Engineer: A tryptophan stands out on one of the helices at this site. The target is a dinitrogenase iron-molybdenum cofactor biosynthesis domain-containing protein from a Candidatus Bathyarchaeota archaeon, and our design is a 67-residue minibinder.

The target: MRNMENSFSASGYGRGSGYGRRRGGMPPGAPPMPYPPQPMQPPKIPTGTFKVAIACEGNGGLDDVVSPRFGRCPAFTIVTIENRAVKNVEVMPNQAVYAARGAGIAAVQALASRGVNIIAAGRFGPWASSASAQFGIQLLIVPPGMRVRDAINAHILARR

The starting binder: EEKMTPKEIRELARELFQEMSPENRRRRLEIFRKRAASGSFDDLDPDIRLFFEVMLELLEAWEAANQ

Predicted structure:
Amino acid sequence: MRNMENSFSASGYGRGSGYGRRRGGMPPGAPPMPYPPQPMQPPKIPTGTFKVAIACEGNGGLDDVVSPRFGRCPAFTIVTIENRAVKNVEVMPNQAVYAARGAGIAAVQALASRGVNIIAAGRFGPWASSASAQFGIQLLIVPPGMRVRDAINAHILARR
Amino acid sequence: EEKMTPKEIRELARELFQEMSPENRRRRLEIFRKRAASGSFDDLDPDIRLFFEVMLELLEAWEAANQ
């Protein structure tokens, strides 16, 4: 792949929406910044019971605030939703914050191992975006600084 | 995000594979086989593709050893 090669981009790649750039061959252009990200679709809210992880600025909880960054946030609040109601809230310290490299994909894997279906944060890097797609986890971009409880109410419990 | 060499990417894949429980390995193997078969890895950034290719190799080797 191009290579240009090693860049952060919110890109879950697909064709047919105007992407299609390569440098003389393969991957994304000269160090041009990465390919434009694939548009993220709003999450489809699962029926039954599912889990949402929210990247937090502090130690977690419903009164914490959404982190601008996913992979190196200090903690996740993991909320179990059942029948459009919050049934459980737990906090997971983010061990990936200590990773020398690969924090985004390590964080996605840790959340996947907890059975998380949706991850919310202010933004996601290309490793996290690609990993979530491969794990079948939906991503939700939420304004940083929003209270966790407000993000859940607005983006998960409210109808679209 | 961070740039990683191919060696670092392979090491990361091995570390994350080793952290998975056998139950999660089985779930991930099922998902990643479908993703690879559908061509989902083909459009990934080459470094990210390398990670998932190595992870799938590790999962398949583990499954074969446990058959």
């Amino acid at each position: 792949m191009r290579n240009m090669e090693n860049s952060f981009s919110a890109s879950g790649y697909g064709r047919g929406s105007g992407y299609g750039r390569r440098r003389g061959g393969m991957p994304p252009g000269a160090p041009p910044m990465p390919y434009p990200p694939q548009p993220m679709q709003p999450p489809k809210i699962p029926t039954g019971t599912f889990k949402v992880a929210i990247a937090c600025e502090g130690n977690g909880g419903l009164d914490d605030v959404v982190s601008p960054r996913f992979g190196r946030c200090p903690a996740f609040t993991i909320v179990t939703i059942e029948n459009r109601a919050v049934k459980n809230v737990e906090v997971m310290p983010n061990q990936a914050v200590y990773a020398a490299r690969g924090a985004g994909i390590a964080a996605v894997q840790a959340l996947a191992s907890r059975g998380v279906n949706i991850i919310a944060a202010g933004r996601f890097g290309p490793w996290a975006s690609s990993a979530s797609a491969q794990f079948g986890i939906q991503l939700l971009i939420v304004p940083p600084g929003m209270r966790v409880r407000d993000a859940i109410n607005a983006h998960i419990l409210a109808r679209r | 995000e961070e740039k990683m060499t191919p060696k670092e990417i392979r090491e990361l894949a091995r570390e994350l594979f080793q952290e998975m429980s056998p139950e999660n390995r089985r779930r991930r193997l099922e998902i990643f086989r479908k993703r690879a078969a559908s061509g989902s890895f083909d459009d990934l950034d080459p470094d990210i593709r390398l990670f998932f290719e190595v992870m799938l190799e590790l999962l398949e080797a583990w499954e074969a050893a446990n058959q």

Analyst: Every structure and binding effect here is computed, not measured. Residues numbered above 67 are the target's, and lower ones are the binder's unless I say otherwise. The tryptophan is W127. The binder's opening loop lies against it and R101, helix 1 meets A106 and Q109, helix 2 covers S113, Q134 and F135, and helix 3 rests on I105, W127 and their neighbors.

Engineer: What happens to binding in the M20L+I31R+I48L variant?

Analyst: It likely goes up. Loop residue L20 rests against Q109, which methionine only grazed. On helix 2, R31 turns a faint contact with F135 into packing and a backbone hydrogen bond. On helix 3, L48 keeps W127 and S130 and trades P126 for A131. The binder shifts, and E2 loses its salt bridge to R72. No replacement can take sole credit, and together they become the working design.

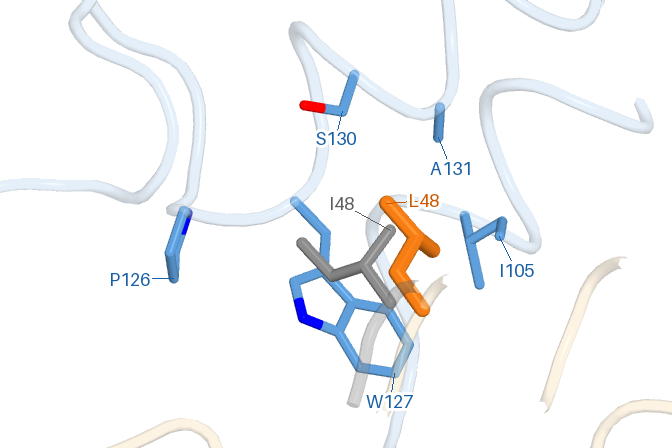
I48L near target I105, P126, W127, S130 and A131, with the old side chain gray, the new one orange and target residues blue. Only one of the repeated predictions is pictured each time, with dashes for its possible hydrogen bonds; the discussion ignores those that don't recur across predictions.

Engineer: Does E8D+F32W+F41V sacrifice binding strength?

Analyst: Yes, a great deal of predicted strength goes. Position 8 still just brushes R101, but W32 on helix 2 keeps only Q134, where phenylalanine also reached F135. In the following loop, V41 and L44 both lose Q134. Thinner packing there may explain the drop.

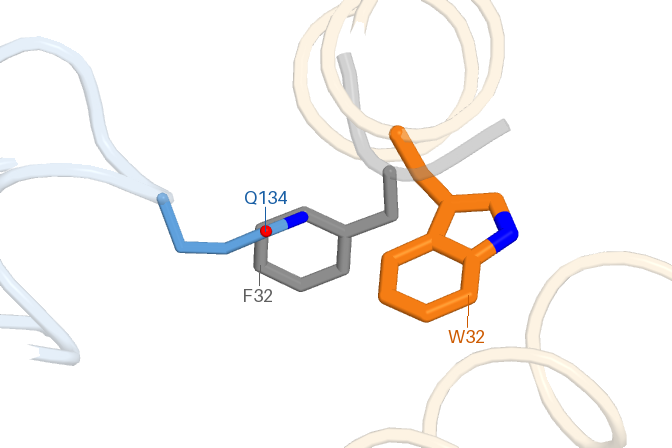
F32W beside target Q134, with the old binder laid onto the new pose.

Engineer: What consequence does K3T+E19Q+D43Y have for binding?

Analyst: Essentially none is predicted. T3 loses a backbone hydrogen bond to R101, Q19 grazes Q109, and Y43 grazes the target's M33 and P34. The pose moves and S40 bonds to Q134, perhaps evening the trade. The working design stays.

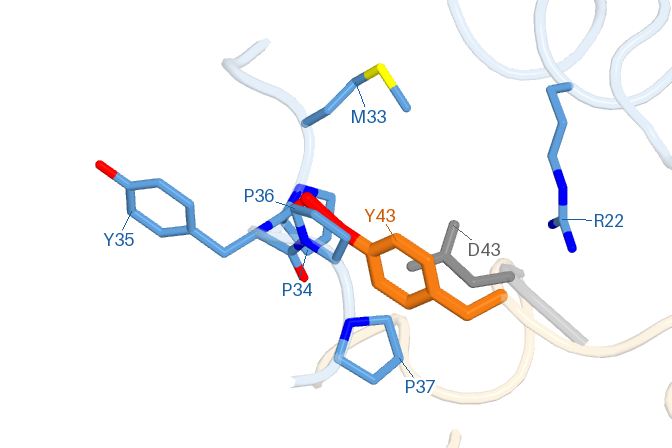
D43Y near target R22 and M33 through P37, with the old binder overlaid.

Engineer: What happens with E8R+E19Y+F51K?

Analyst: Binding likely falls sharply, and no reliable pose emerges. F51 on helix 3 lay against I105, and a charged lysine would suit that nonpolar neighbor poorly. That is only an inference, since helix 1 changes too.

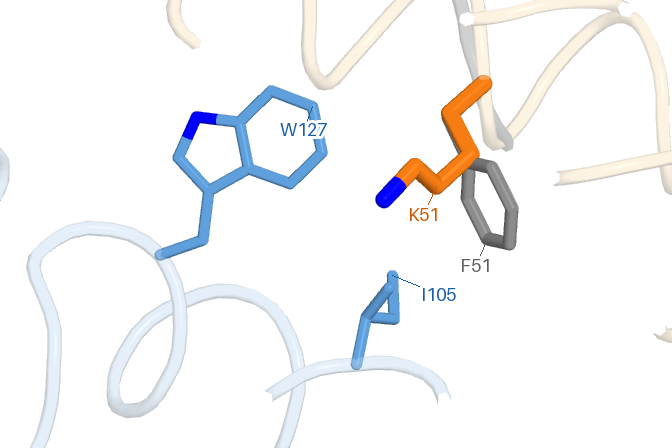
F51K placed on the earlier pose, near target I105 and W127.

Engineer: Does I9V sacrifice strength?

Analyst: No, predicted strength is preserved. Neither side chain at this helix 1 position holds a steady target contact, so trimming a carbon plausibly costs little. The replacement is not kept.

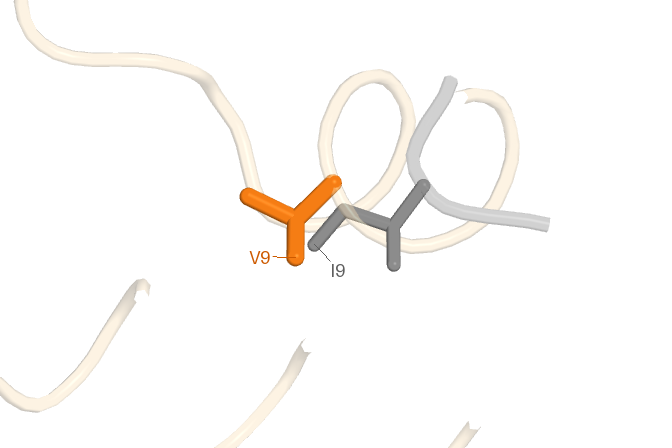
I9V, with no target residue close enough to draw.

Engineer: What consequence does L16S have?

Analyst: Modelled binding becomes much weaker. Leucine on helix 1 covered I105 and A106 while its backbone bonded to Q109. Serine merely touches Q109, and L20 and N24 lose their packing on Q109 and S113. A small polar group apparently cannot cover that hydrophobic patch.

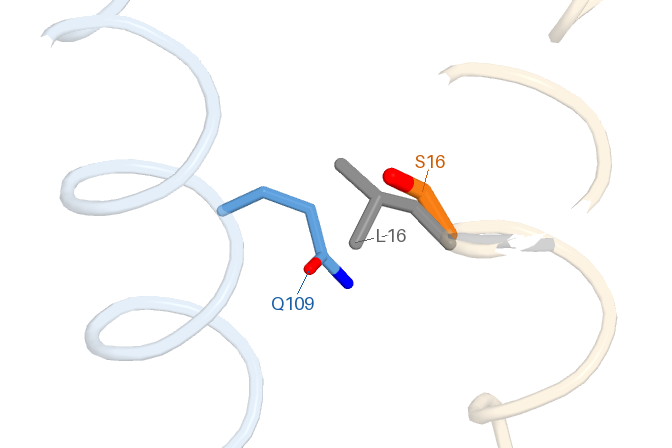
L16S beside target Q109, with the old binder overlaid.

Engineer: What happens to binding with R35F?

Analyst: It likely goes far down. Arginine on helix 2 both leaned on Q134 and hydrogen-bonded to it. Phenylalanine lies against A133 and Q134 but cannot donate that bond, and F32 loses F135. This end of the target helix seems to prefer a polar partner at position 35.

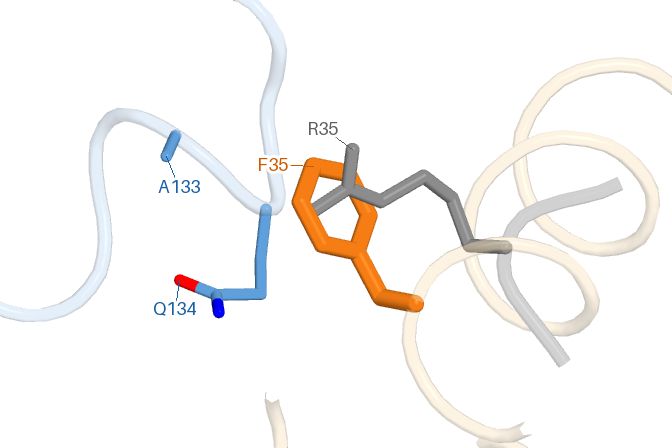
R35F beside target A133 and Q134.

Engineer: Does L12F+L16F+L44F sacrifice strength?

Analyst: Yes, the predicted loss is large, with no dependable placement for the binder. L12 skimmed R101, G102 and I105, L16 covered I105 and A106, and loop residue L44 met Q134. The rigid rings may crowd the interface, but there are no new contacts to check that against.

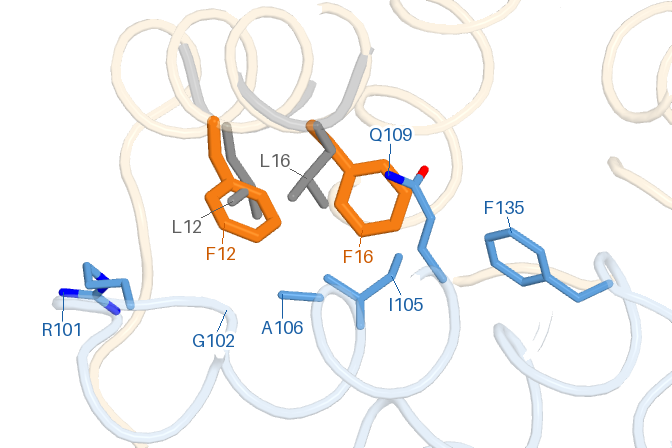
L12F+L16F on the earlier pose, near target R101, G102, I105, A106, Q109 and F135.

Engineer: What does E8W do to binding?

Analyst: It is predicted to weaken it. Glutamate on helix 1 hardly reached R101, whereas tryptophan settles against R101 and W127. The binder shifts and M4 loses those same partners, so the ring seems to displace existing packing.

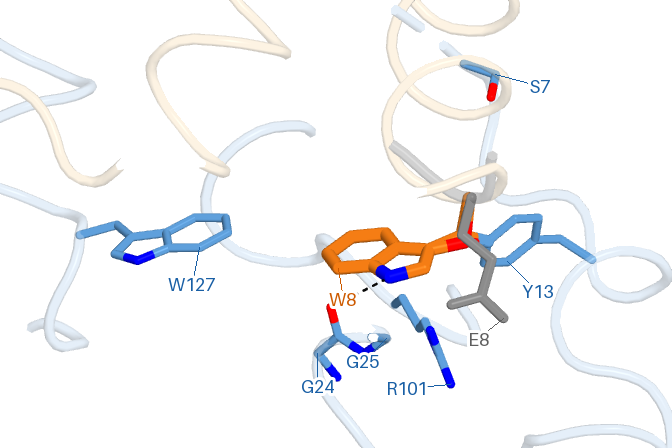
E8W near target residues including R101 and W127, with the old binder overlaid.

Engineer: What happens in the F52Y variant?

Analyst: Binding likely drops steeply. F52 on helix 3 nestled among I105, A131, Q134 and F135. Tyrosine hydrogen-bonds to S130 and the A131 backbone but leaves I105 and F135. The pose moves, and R35 loses its bond to Q134. Accommodating the hydroxyl in this largely nonpolar pocket appears to cost more than the new bonds repay.

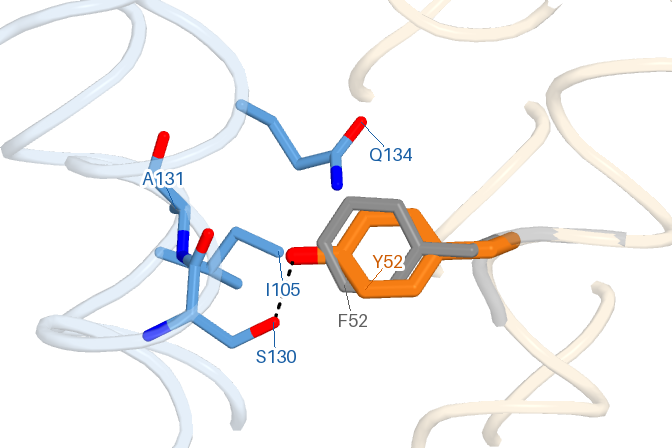
F52Y among target I105, S130, A131 and Q134, with the old binder overlaid.

Engineer: Does R31L sacrifice strength?

Analyst: No, computed strength holds. Leucine loses the bond to the F135 backbone but still lies against that residue, while R35 switches to the backbones of A133 and Q134. The bond from position 31 looks dispensable, though the working design keeps arginine.

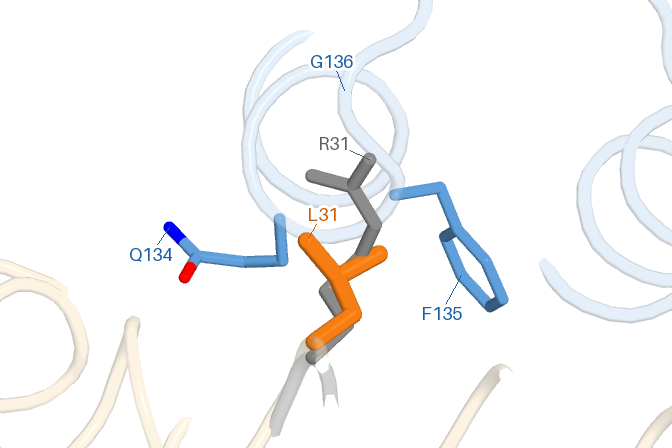
R31L beside target Q134, F135 and G136.

Engineer: What consequence does L20E have?

Analyst: Expected binding is about unchanged. Glutamate keeps the Q109 contact and adds a hydrogen bond to S113 in a shifted pose. This polar patch seems to accept either chemistry, and L20 stays.

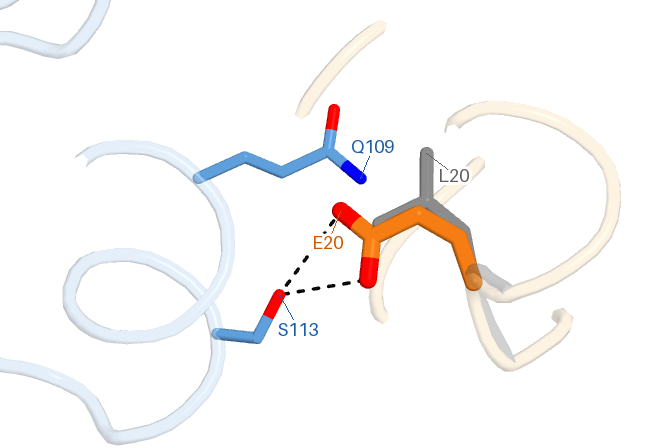
L20E near target Q109 and S113, with the old binder overlaid.

Engineer: What happens to binding with R28F?

Analyst: It likely goes up. Arginine on helix 2 bonded to S113 and lay against F135. Phenylalanine gives up the bond and contacts both A112 and F135, nonpolar partners that plausibly suit a ring. N24, R27 and R31 also gain bonds to the backbones of S113, A112 and A133, respectively. This replacement joins the working design.

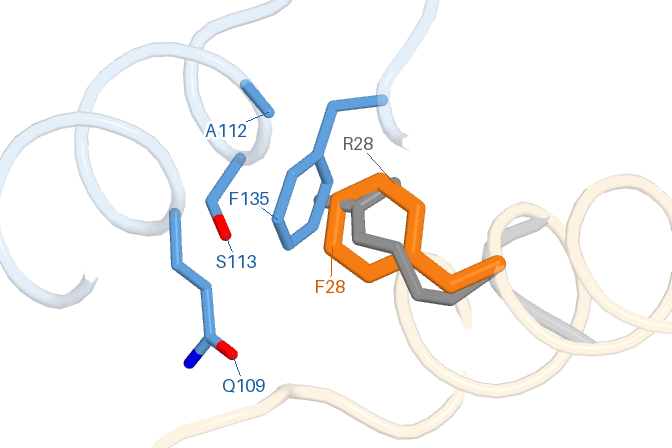
R28F among target Q109, A112, S113 and F135, with the old binder overlaid.

Engineer: Does L20S+R35K+L48V sacrifice strength?

Analyst: No, it is predicted to hold. S20 hydrogen-bonds to Q109 in place of packing, and V48 keeps W127 and S130. K35 still leans on Q134 and bonds to the A133 backbone, which fits a preference for a donor there. This step is not carried forward.

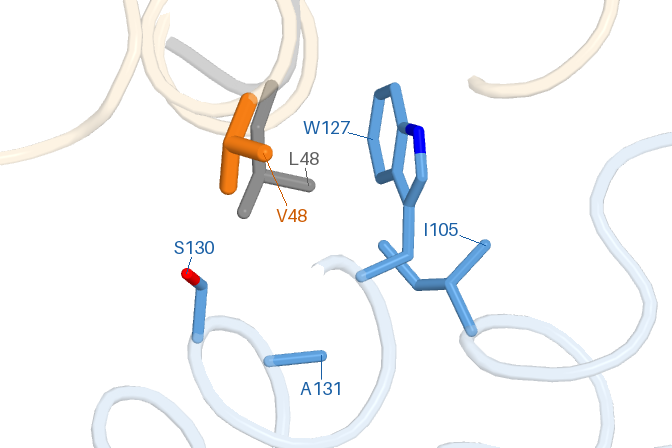
L48V near target I105, W127, S130 and A131.

Engineer: What consequence does E1T+L12M+F51S have?

Analyst: Predicted binding becomes far weaker, and the pose is uncertain. E1 and L12 had only glancing contacts, while F51 pressed on I105. Losing that ring is again a suspect, but this step does not isolate it.

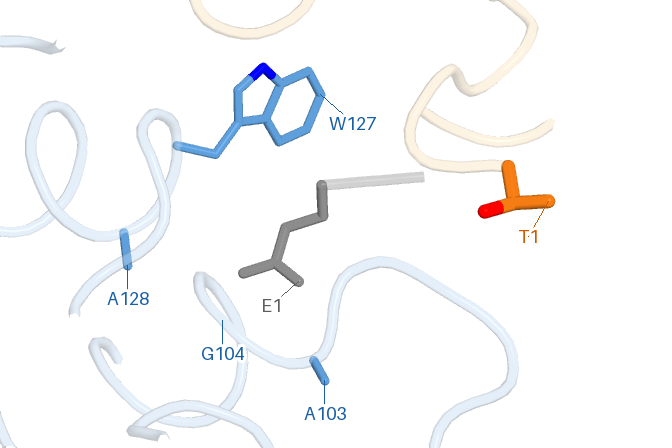
E1T on the earlier pose, near target A103, G104, W127 and A128.

Engineer: What happens with E2Y+L48V+R49K?

Analyst: Binding likely stays put. In the current working design, E2 again forms a salt bridge with R72, bonds to the G102 backbone and touches R101. Tyrosine keeps only R101. V48 retains W127 and S130, and position 49 has no steady partner either way. As the pose shifts, I9 and F51 reach W127, possibly compensating. Nothing is adopted.

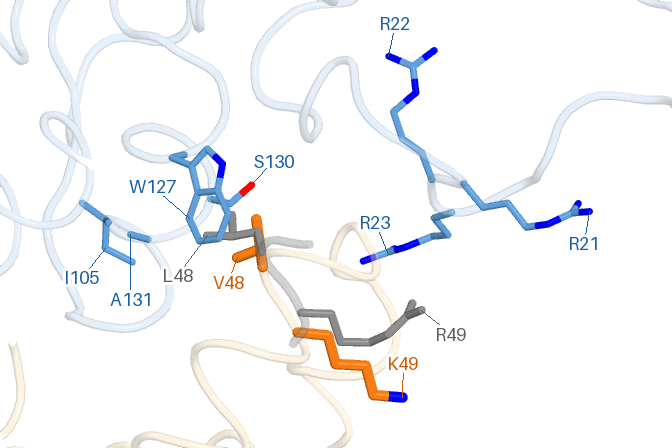
L48V+R49K near target R21, R22, R23, I105, W127, S130 and A131.

Engineer: Does E2L alone sacrifice strength?

Analyst: No, modelled strength is preserved, although the binder shifts and leucine keeps none of glutamate's contacts. An exposed salt bridge competes with water, which may be why this one matters little. E2 remains.

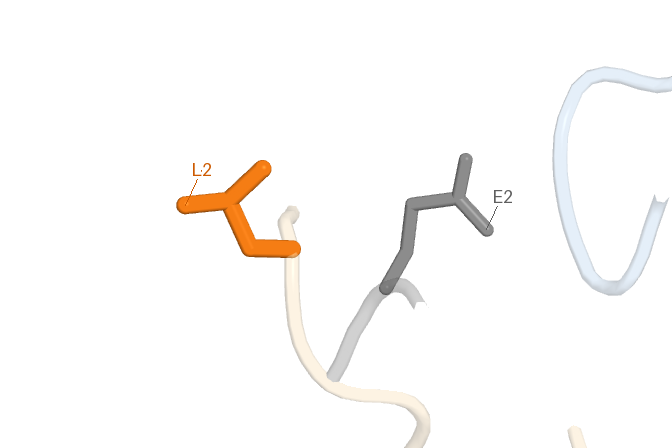
E2L with the old binder overlaid and no target residue near enough to draw.

Engineer: What does M4V+L44A+P46V do to binding?

Analyst: It is expected to weaken it greatly. V4 keeps R101 but loses W127, A44 no longer reaches Q134, and position 46, at the start of helix 3, stays off the target. The pose moves and F52 leaves I105. The shorter loop side chains could be responsible, as could the loss of proline's rigidity.

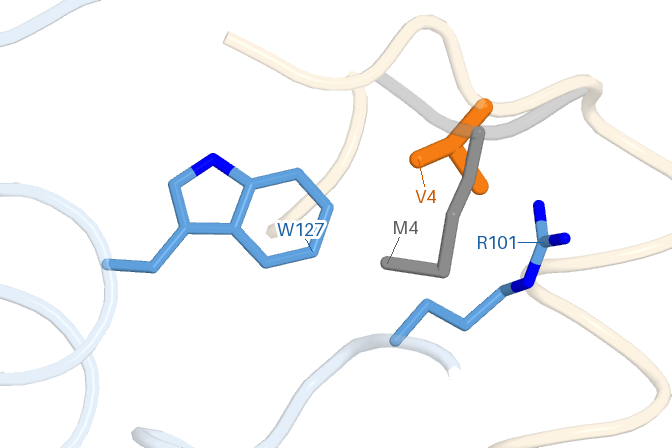
M4V near target R101 and W127, with the old binder overlaid.

Engineer: What happens in the E8S+F28L+F51D variant?

Analyst: Binding likely goes far down, with no trustworthy pose. In the working design, E8 forms a salt bridge with R101, F28 meets A112 and F135, and F51 meets I105. A charge beside I105 is a plausible cause, but any of these replacements could contribute.

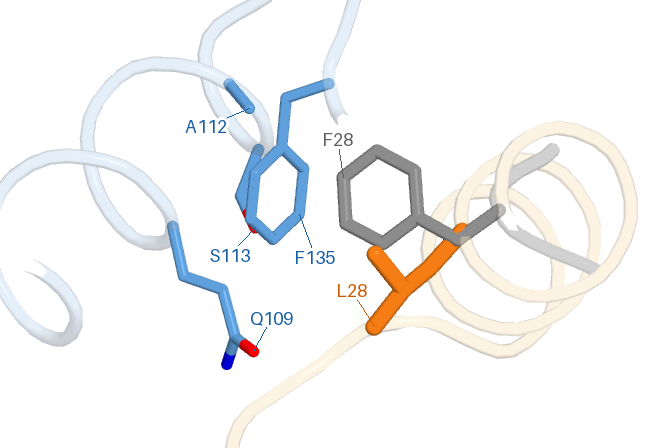
F28L on the earlier pose, near target Q109, A112, S113 and F135.

Engineer: Which design comes out best overall?

Analyst: The one carrying M20L+R28F+I31R+I48L. Its predicted binding is far better than the start's, and its interface is modelled with confidence.

Its sequence: EEKMTPKEIRELARELFQELSPENRRRFLERFRKRAASGSFDDLDPDLRLFFEVMLELLEAWEAANQ

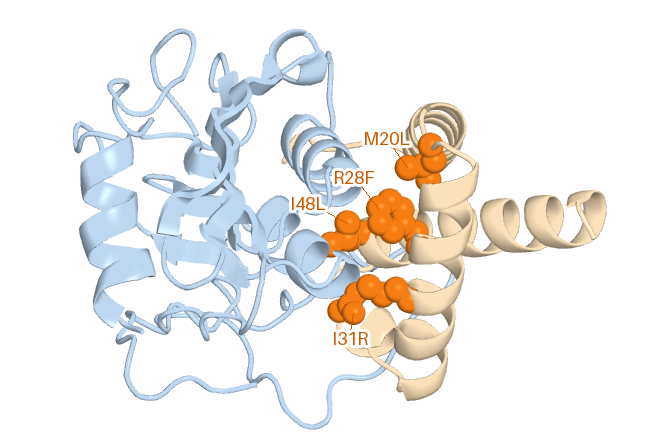
The final complex, with the target pale blue, the binder pale orange and side chains that differ from the start as orange spheres.

Engineer: So what does this target want from a binder?

Analyst: The predictions favor nonpolar cover over I105, A106, A112 and F135. Single replacements support leucine at binder position 16 and phenylalanine at 28 and 52. They also point to a long hydrogen-bond donor at 35, facing A133 and Q134. F51, F32, F41, L44 and M4 look worth keeping, though that evidence comes from combined replacements. Position 48 accepts leucine or valine against W127, and positions 2, 9, 20 and 31 tolerate the alternatives tried.

The predictions disfavor serine at 16, an added hydroxyl at 52, phenylalanine at 35, tryptophan at 8 and probably polar residues at 51. They favor preserving the hydrophobic packing over adding a contact that disturbs it.